# Tuning a nanobody against a ferredoxin

The target, a ferredoxin from Pseudomonadota: MAVLSEVKMQSNPPTLITDGAGVEALCQSCGVCCSTFRISFYWGETTAAEGGFVPVELTEQMNLYRSCMKGSSQSKPRCIALAGNLGESVTCTVYENRPSPCREYDVFDAQGELNPRCNQARAKHGFEPLNVRFVPKTTA

The starting nanobody: EVQLVESGGGLVQTGDSLRLSCAASGSTEGIYLLAWFRQAPGKQRELVARVSKKGRTGYADFAKVRFTISRDTAKQTVYLQMSSLRPEDTAVYYCAVFDNYYDYWGQGTQVTVSS

Predicted structure:
């Protein structure tokens, strides 16, 4: 009894994320990127440099120009600053002082589509893909 | 796959101002930090100023008062406005950008400050 149009219409609609608080809550329900990617950045962002803000004690220097967050550069990575349980509830213990790759990461692109790195990371950890879009609230 | 082209260098006198430009092209979506470094003869390359993708800036101590980094996101261009130039600012100035995996460097532009 299935018709072709019903198959095309059976995809679930995305959950709409409408503001920065919603994006933050989404990432706090996930956290998998902090356990997937090496988090490396210019070492001058650490408190070893004047004007740096990433606590240097949570970092390792990789080369002349780059440092990484401890735990993020190993075979089973997990950033030392990640607290909580992946896919359930996580926090970054240095959220206000995150290195630029984390601070500057766009969860959604300019078209409101989820950054594909999010679902690529989730797949590596055996999580279902997020079905979300960013649609900023409109004022009435 | 990011290409950087610096411009705006030259010979100037003590006290002059100069504006350096760096145009980035190619796969720029992953860039999180843009910076100016400089290297004087016989010295190591040093940071002058940096600006993040979302606008957070940082400066070396020698640059805090006299130099301003800024960017034009529509043009993928970063600027260094230099004022009150001194002979010790004489160097090759390099544009650098950082993405998650790679550092990209321009060829450099010479700034020479005569007394």
């Amino acid at each position: 009894m299935a018709v072709l149009s019903e198959v095309k219409m059976q995809s679930n609609p995305p959950t709409l994320i409408t503001d920065g608080a919603g994006v933050e809550a989404l990432c706090q329900s996930c956290g998998v990127c902090c356990s997937t990617f090496r988090i490396s950045f210019y070492w001058g962002e650490t408190t070893a440099a004047e004007g740096g803000f990433v606590p240097v004690e949570l970092t390792e220097q990789m080369n002349l120009y780059r440092s990484c967050m401890k735990g993020s550069s190993q075979s089973k990575p997990r950033c030392i600053a990640l607290a909580g349980n992946l896919g359930e509830s996580v926090t970054c213990t240095v959220y206000e002082n995150r290195p630029s790759p984390c601070r500057e990461y766009d969860v959604f692109d300019a078209q409101g589509e989820l950054n594909p790195r999010c679902n690529q990371a989730r797949a590596k950890h055996g999580f279902e893909p997020l079905n979300v879009r960013f649609v900023p609230k409109t004022t009435a | 796959e990011v290409q950087l082209v610096e411009s705006g260098g030259g010979l100037v006198q003590t006290g002059d101002s100069l504006r350096l430009s760096c145009a980035a092209s190619g796969s720029t979506e992953g860039i999180y930090l843009l910076a100016w470094f400089r290297q004087a003869p016989g010295k190591q390359r040093e940071l002058v100023a940096r600006v993040s993708k979302k606008g957070r800036t940082g400066y070396a101590d020698f640059a805090k008062v006299r130099f301003t980094i800024s960017r034009d996101t529509a043009k993928q261009t970063v600027y260094l406005q230099m004022s009150s130039l001194r002979p010790e600012d004489t160097a090759v100035y390099y544009c650098a950008v950082f993405d998650n995996y790679y550092d990209y460097w321009g060829q450099g532009t010479q700034v020479t400050v005569s007394s």

The site includes strand residues Ser40, Tyr42 and Arg66, a helical stretch from Ser100 to Glu104, and nearby Asp106. The nanobody's CDR1 and CDR2 meet the helix, CDR3 lies against Ser40 and Arg66, and several side chains surround Tyr42. Numbering is sequential along each chain, without an antibody numbering scheme.

All structures and outcomes here are computed, and none is a measurement of affinity. Substitutions are in the nanobody, and each variant is compared with the working design, the best so far.

## K54H

K54H is computed to be favorable and enters the working design. In CDR2, Lys54 forms a salt bridge with the target's Asp106. Histidine instead hydrogen-bonds to both Asp106 and Glu104, keeping the backbone bond to Glu104. A compact polar ring may suit these acids better than a flexible lysine, although neighboring Lys53 loses a hydrogen bond.

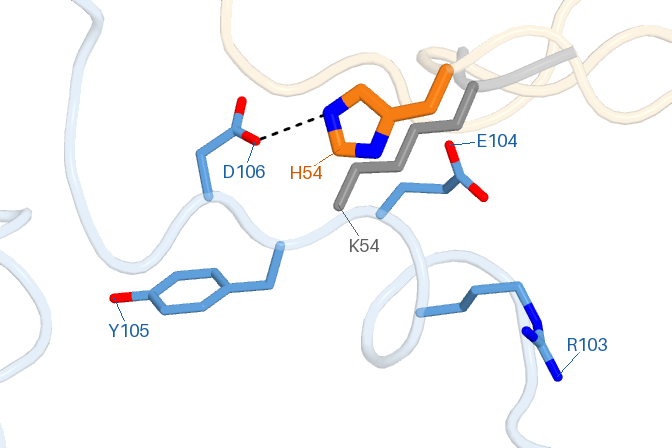
K54H near the target's Glu104 and Asp106, with the old side chain gray, the new one orange and target residues blue. Only one of the repeated predictions is pictured each time, with dashes for its possible hydrogen bonds; the text goes by what most predictions agree on, which may be fewer bonds.

## N100I+D103N

This CDR3 pair outperforms in silico and is carried forward. Ile100 keeps the backbone hydrogen bonds to the target's Ser40 and Arg66, while Asn103 replaces a salt bridge to Arg66 with a hydrogen bond. These contacts do not explain the gain or reveal which substitution supplies it.

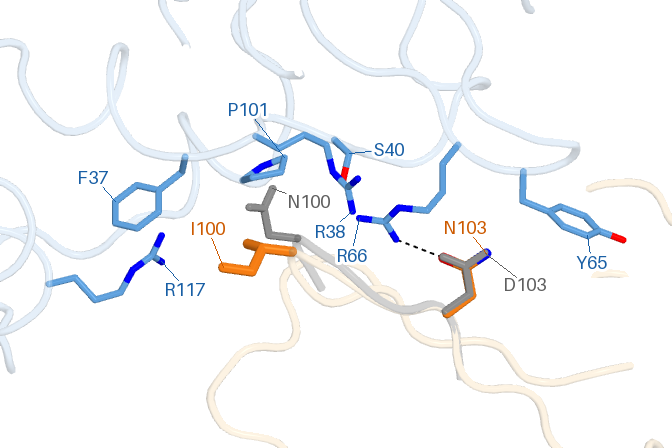
N100I+D103N with the target's Ser40, Arg66 and Pro101.

## I100T+N103D

I100T+N103D is predicted to be deleterious. Asp103 restores the salt bridge with the target's Arg66, but Thr100 loses the backbone bond to Ser40. The recovered charge pair is evidently not enough to carry this combination.

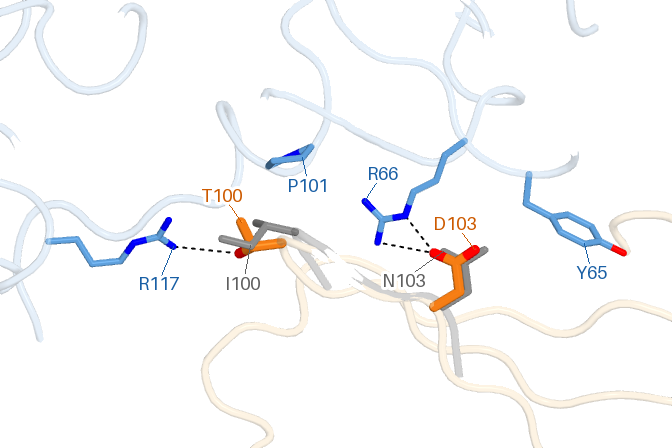
I100T+N103D near the target's Arg66 and Pro101.

## Y32R+F98L

Y32R+F98L underperforms badly in silico, leaving no reliable pose. In CDR1, Tyr32 packs against the target's Phe41, Ser100, Pro101 and Glu104, while CDR3's Phe98 rests on Tyr42. Both aromatic rings go at once, so either change could be responsible.

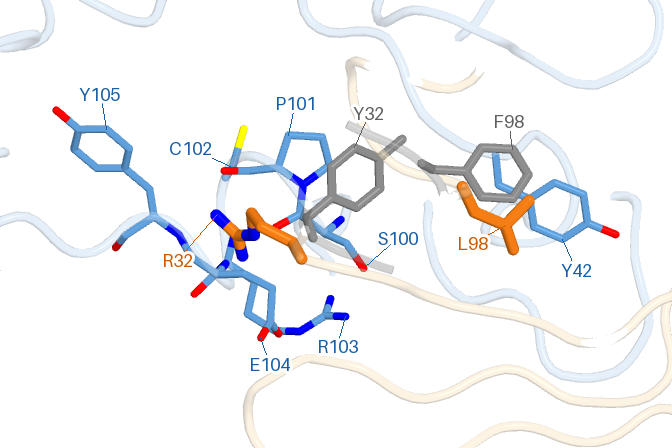
Y32R+F98L overlaid on the earlier pose, near the target's Tyr42, Ser100 and Glu104.

## F98Y

F98Y is computed to be strongly unfavorable, and the nanobody can no longer be placed with confidence. The only addition is a hydroxyl on the ring that packs against the target's Tyr42. That spot may lack room for it, or a partner to hydrogen-bond with.

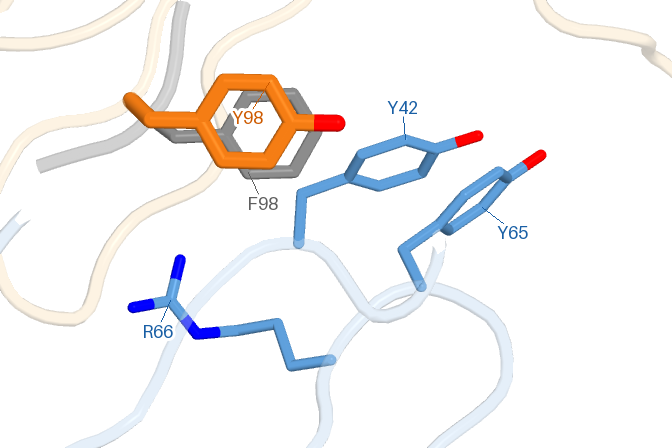
F98Y overlaid on the earlier pose, beside the target's Tyr42, Tyr65 and Arg66.

## H54Y+I100N

This pair is predicted to be highly deleterious, with no dependable complex. It removes the histidine that bonds to the target's Glu104 and Asp106 and restores the original Asn100. Since earlier designs accommodate Asn100, the bulkier Tyr54 is the likelier cause.

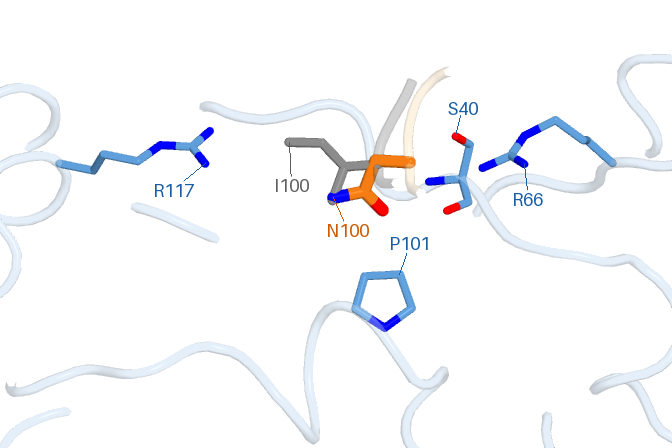
I100N with the target's Ser40, Arg66 and Pro101.

## L33Y+S52K

L33Y+S52K underperforms by a wide margin in silico, and its docking becomes uncertain. CDR1's Leu33 packs on the target's Tyr42, and CDR2's Ser52 hydrogen-bonds to Glu104. Lysine would complement that acid in charge, but both replacements are larger and either might crowd the interface.

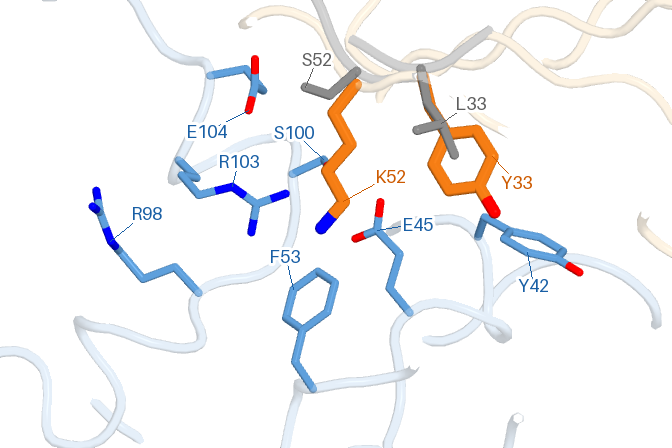
L33Y+S52K overlaid on the earlier pose, near the target's Tyr42, Glu45 and Glu104.

## S52A

S52A is predicted to be neutral, and the working design keeps serine. Alanine still packs against the target's Glu104 but cannot form the side-chain hydrogen bond; framework Asp61 also loses a backbone bond to Glu50. Small size may matter more than the hydroxyl at position 52.

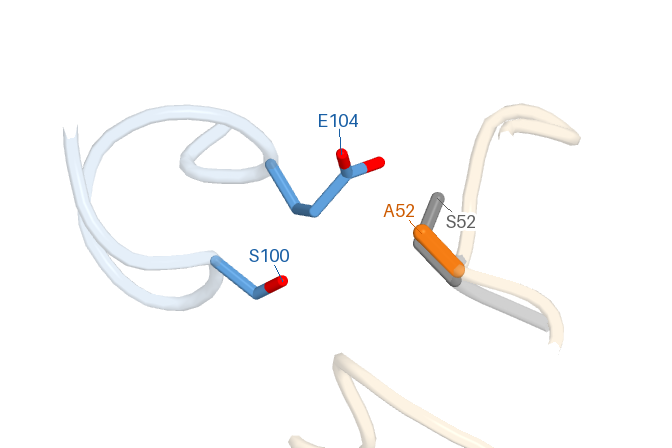
S52A beside the target's Ser100 and Glu104.

## Y32F+H54Y

Y32F+H54Y is computed to be very unfavorable and yields no trustworthy pose. Phenylalanine lacks the hydroxyl with which Tyr32 can bond to the target's Tyr42 backbone, and His54 is again displaced from the acidic patch. Both variants carrying Tyr54 lose the pose, which casts suspicion on it without isolating it.

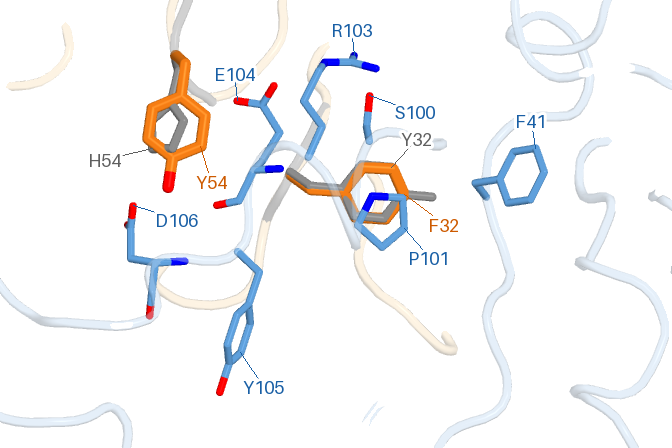
Y32F+H54Y overlaid on the earlier pose, with the target's Phe41, Pro101, Glu104 and Asp106.

## I100V+Y101H

This pair performs about the same in silico and is not adopted. Val100 loses the backbone bond to the target's Ser40, keeps the one to Arg66 and packs on Pro101. His101, like the tyrosine it replaces, only grazes Arg38 and Arg66. The new nonpolar contact may offset the lost bond.

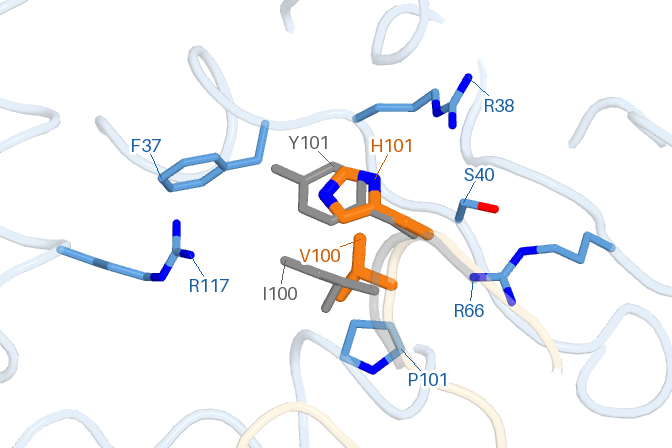
I100V+Y101H near the target's Arg38, Ser40, Arg66 and Pro101.

## S52R+Y102S

S52R+Y102S is predicted to be severely deleterious, with no convincing docked arrangement. CDR3's Tyr102 bonds to the target's Arg66 through its backbone, which serine could also do. Suspicion therefore falls on fitting a long arginine into Ser52's place against Glu104, though the effects are not separated.

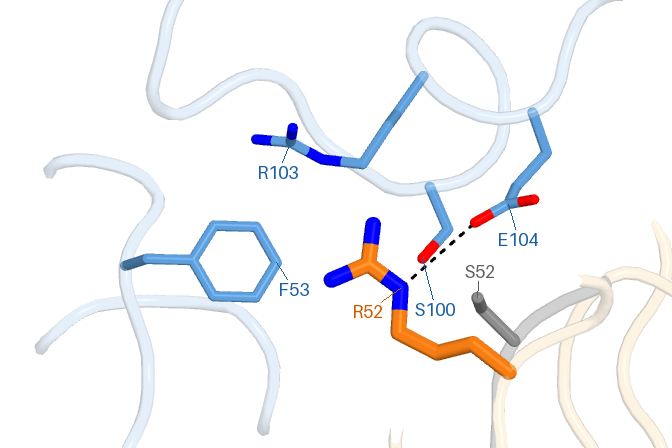
S52R with the target's Ser100, Arg103 and Glu104.

## Y32S+Y102D

Y32S+Y102D is predicted to be beneficial and joins the working design. Ser32 gives up tyrosine's contacts with the target's Phe41, Tyr42 and Pro101, but hydrogen-bonds to Ser100 and still touches Glu104. Asp102 retains the backbone bond to Arg66, and its charge may suit that basic neighborhood, although no salt bridge appears.

Other contacts shift too. The nanobody's Leu33 reaches the target's Glu45, Arg50 trades packing on Tyr42 for a bond to the Gly44 backbone, and Lys64 pairs with Glu50. The smaller residues may let the surfaces settle differently, but neither can be credited alone.

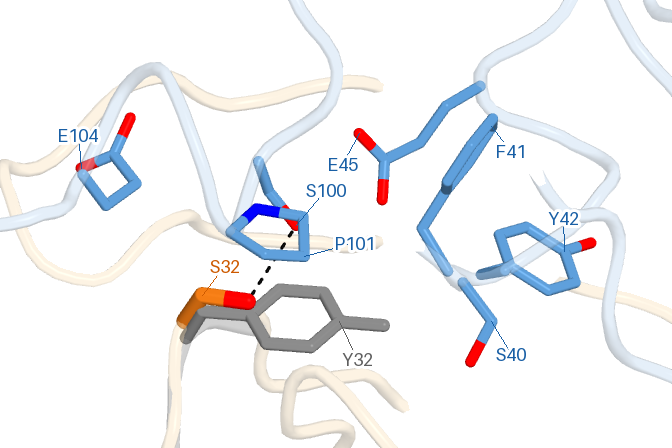
Y32S near the target's Phe41, Tyr42, Ser100 and Glu104.

## I100T

I100T alone is computed to be unfavorable. In the current working design, Ile100 packs against the target's Phe37, Ile39 and Pro101. Threonine gains a bond to the Arg38 backbone but loses the Phe37 and Ile39 contacts and the backbone-to-backbone bond with Ser40. Elsewhere, the nanobody's Arg50, Lys64 and Tyr101 lose polar contacts. This patch appears to prefer a hydrophobic side chain.

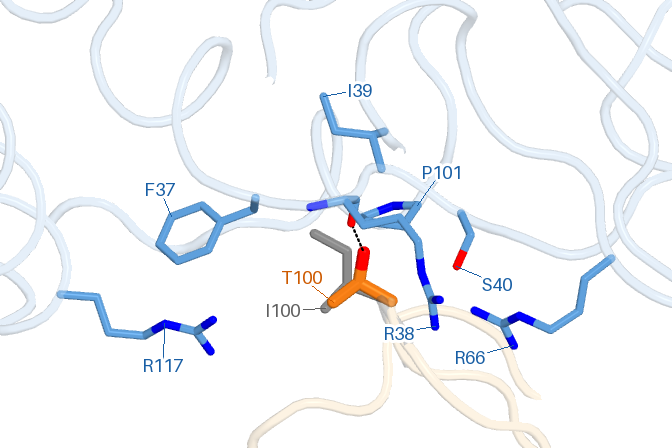
I100T with the target's Phe37, Ile39, Ser40 and Pro101.

## H54I

I54 replaces histidine in H54I, which underperforms sharply in silico and has no reliable pose. Isoleucine's side chain cannot hydrogen-bond to the target's Glu104 or Asp106. Lysine and histidine both engage this patch, suggesting that it needs a suitably shaped hydrogen-bond donor.

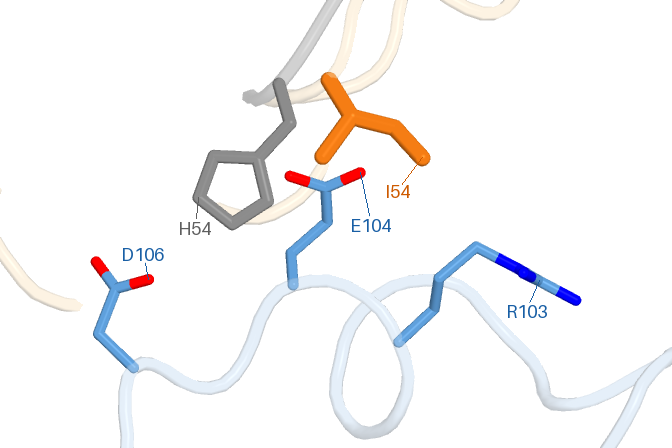
H54I beside the target's Arg103, Glu104 and Asp106.

## R50Q

R50Q is predicted to be strongly deleterious, leaving the binding mode unresolved. Arg50 in CDR2 hydrogen-bonds to the backbone of the target's Gly44 and Gly51. Glutamine is polar but shorter and uncharged, and probably cannot span the same groups.

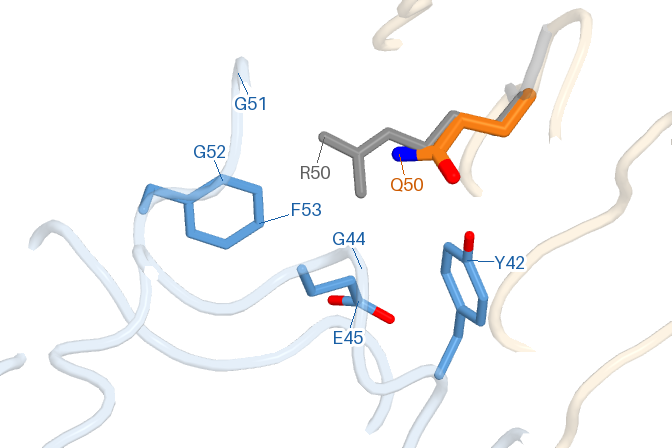
R50Q overlaid on the earlier pose, near the target's Gly44, Glu45 and Gly51.

## F98A+Y101R

F98A+Y101R is computed to be highly unfavorable, again without a credible pose. Alanine removes the ring that meets the target's Tyr42. Arginine replaces Tyr101, which now packs on Arg38, and puts a positive charge near Arg38 and Arg66. Lost packing, repulsion or both could contribute.

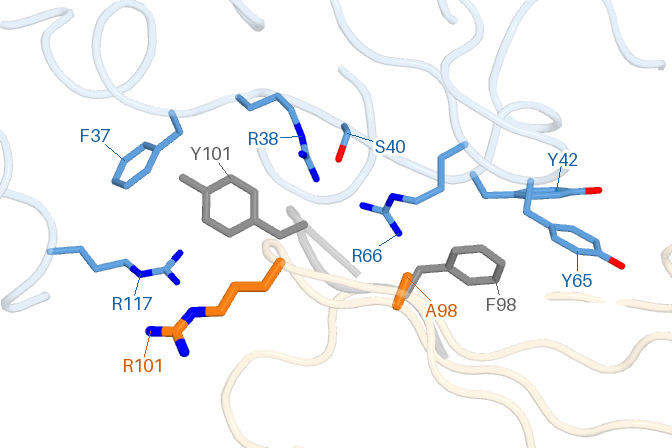
F98A+Y101R overlaid on the earlier pose, with the target's Arg38, Tyr42 and Arg66.

## The final design

The best design carries Y32S+K54H+N100I+Y102D+D103N. It far outperforms the starting nanobody in silico, and its interface is modelled with confidence.

Its sequence: EVQLVESGGGLVQTGDSLRLSCAASGSTEGISLLAWFRQAPGKQRELVARVSKHGRTGYADFAKVRFTISRDTAKQTVYLQMSSLRPEDTAVYYCAVFDIYDNYWGQGTQVTVSS

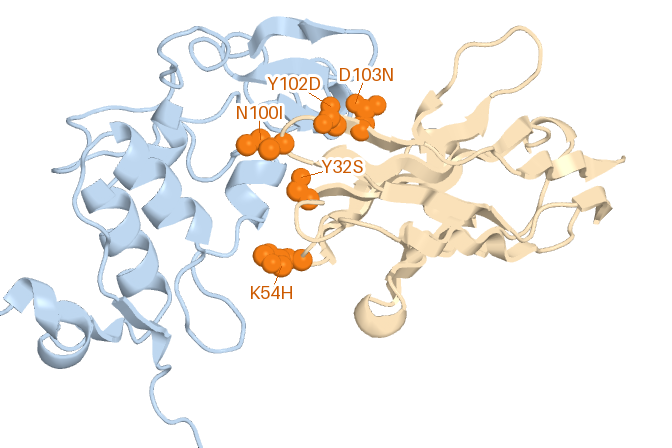
The final complex, with the target pale blue, the nanobody pale orange and the substituted side chains as orange spheres.

## What this target wants

Around the target's Tyr42, the predictions favor nonpolar packing from the nanobody's Leu33, Phe37, Leu47 and Phe98. Every variant that alters Phe98 loses the pose, even with just an added hydroxyl. Nearby, they favor the long reach of Arg50 to the target's glycine backbones.

At the target's Glu104 and Asp106, they favor histidine at nanobody position 54 and a small residue, serine or alanine, at 52, with Lys53 supplying a salt bridge. Isoleucine at 54 is best avoided. Tyrosine there, and lysine or arginine at 52, are suspect, though tested only in pairs.

Along the target's Ser40 and Arg66, the predictions favor CDR3 backbone hydrogen bonds and a hydrophobic residue such as isoleucine at position 100, rather than threonine. Neutral Asn103 can serve in place of a salt bridge. Finally, they favor Ser32 against the target's helix together with Asp102 in CDR3, a pairing that improves the modelled interface despite removing two aromatic rings.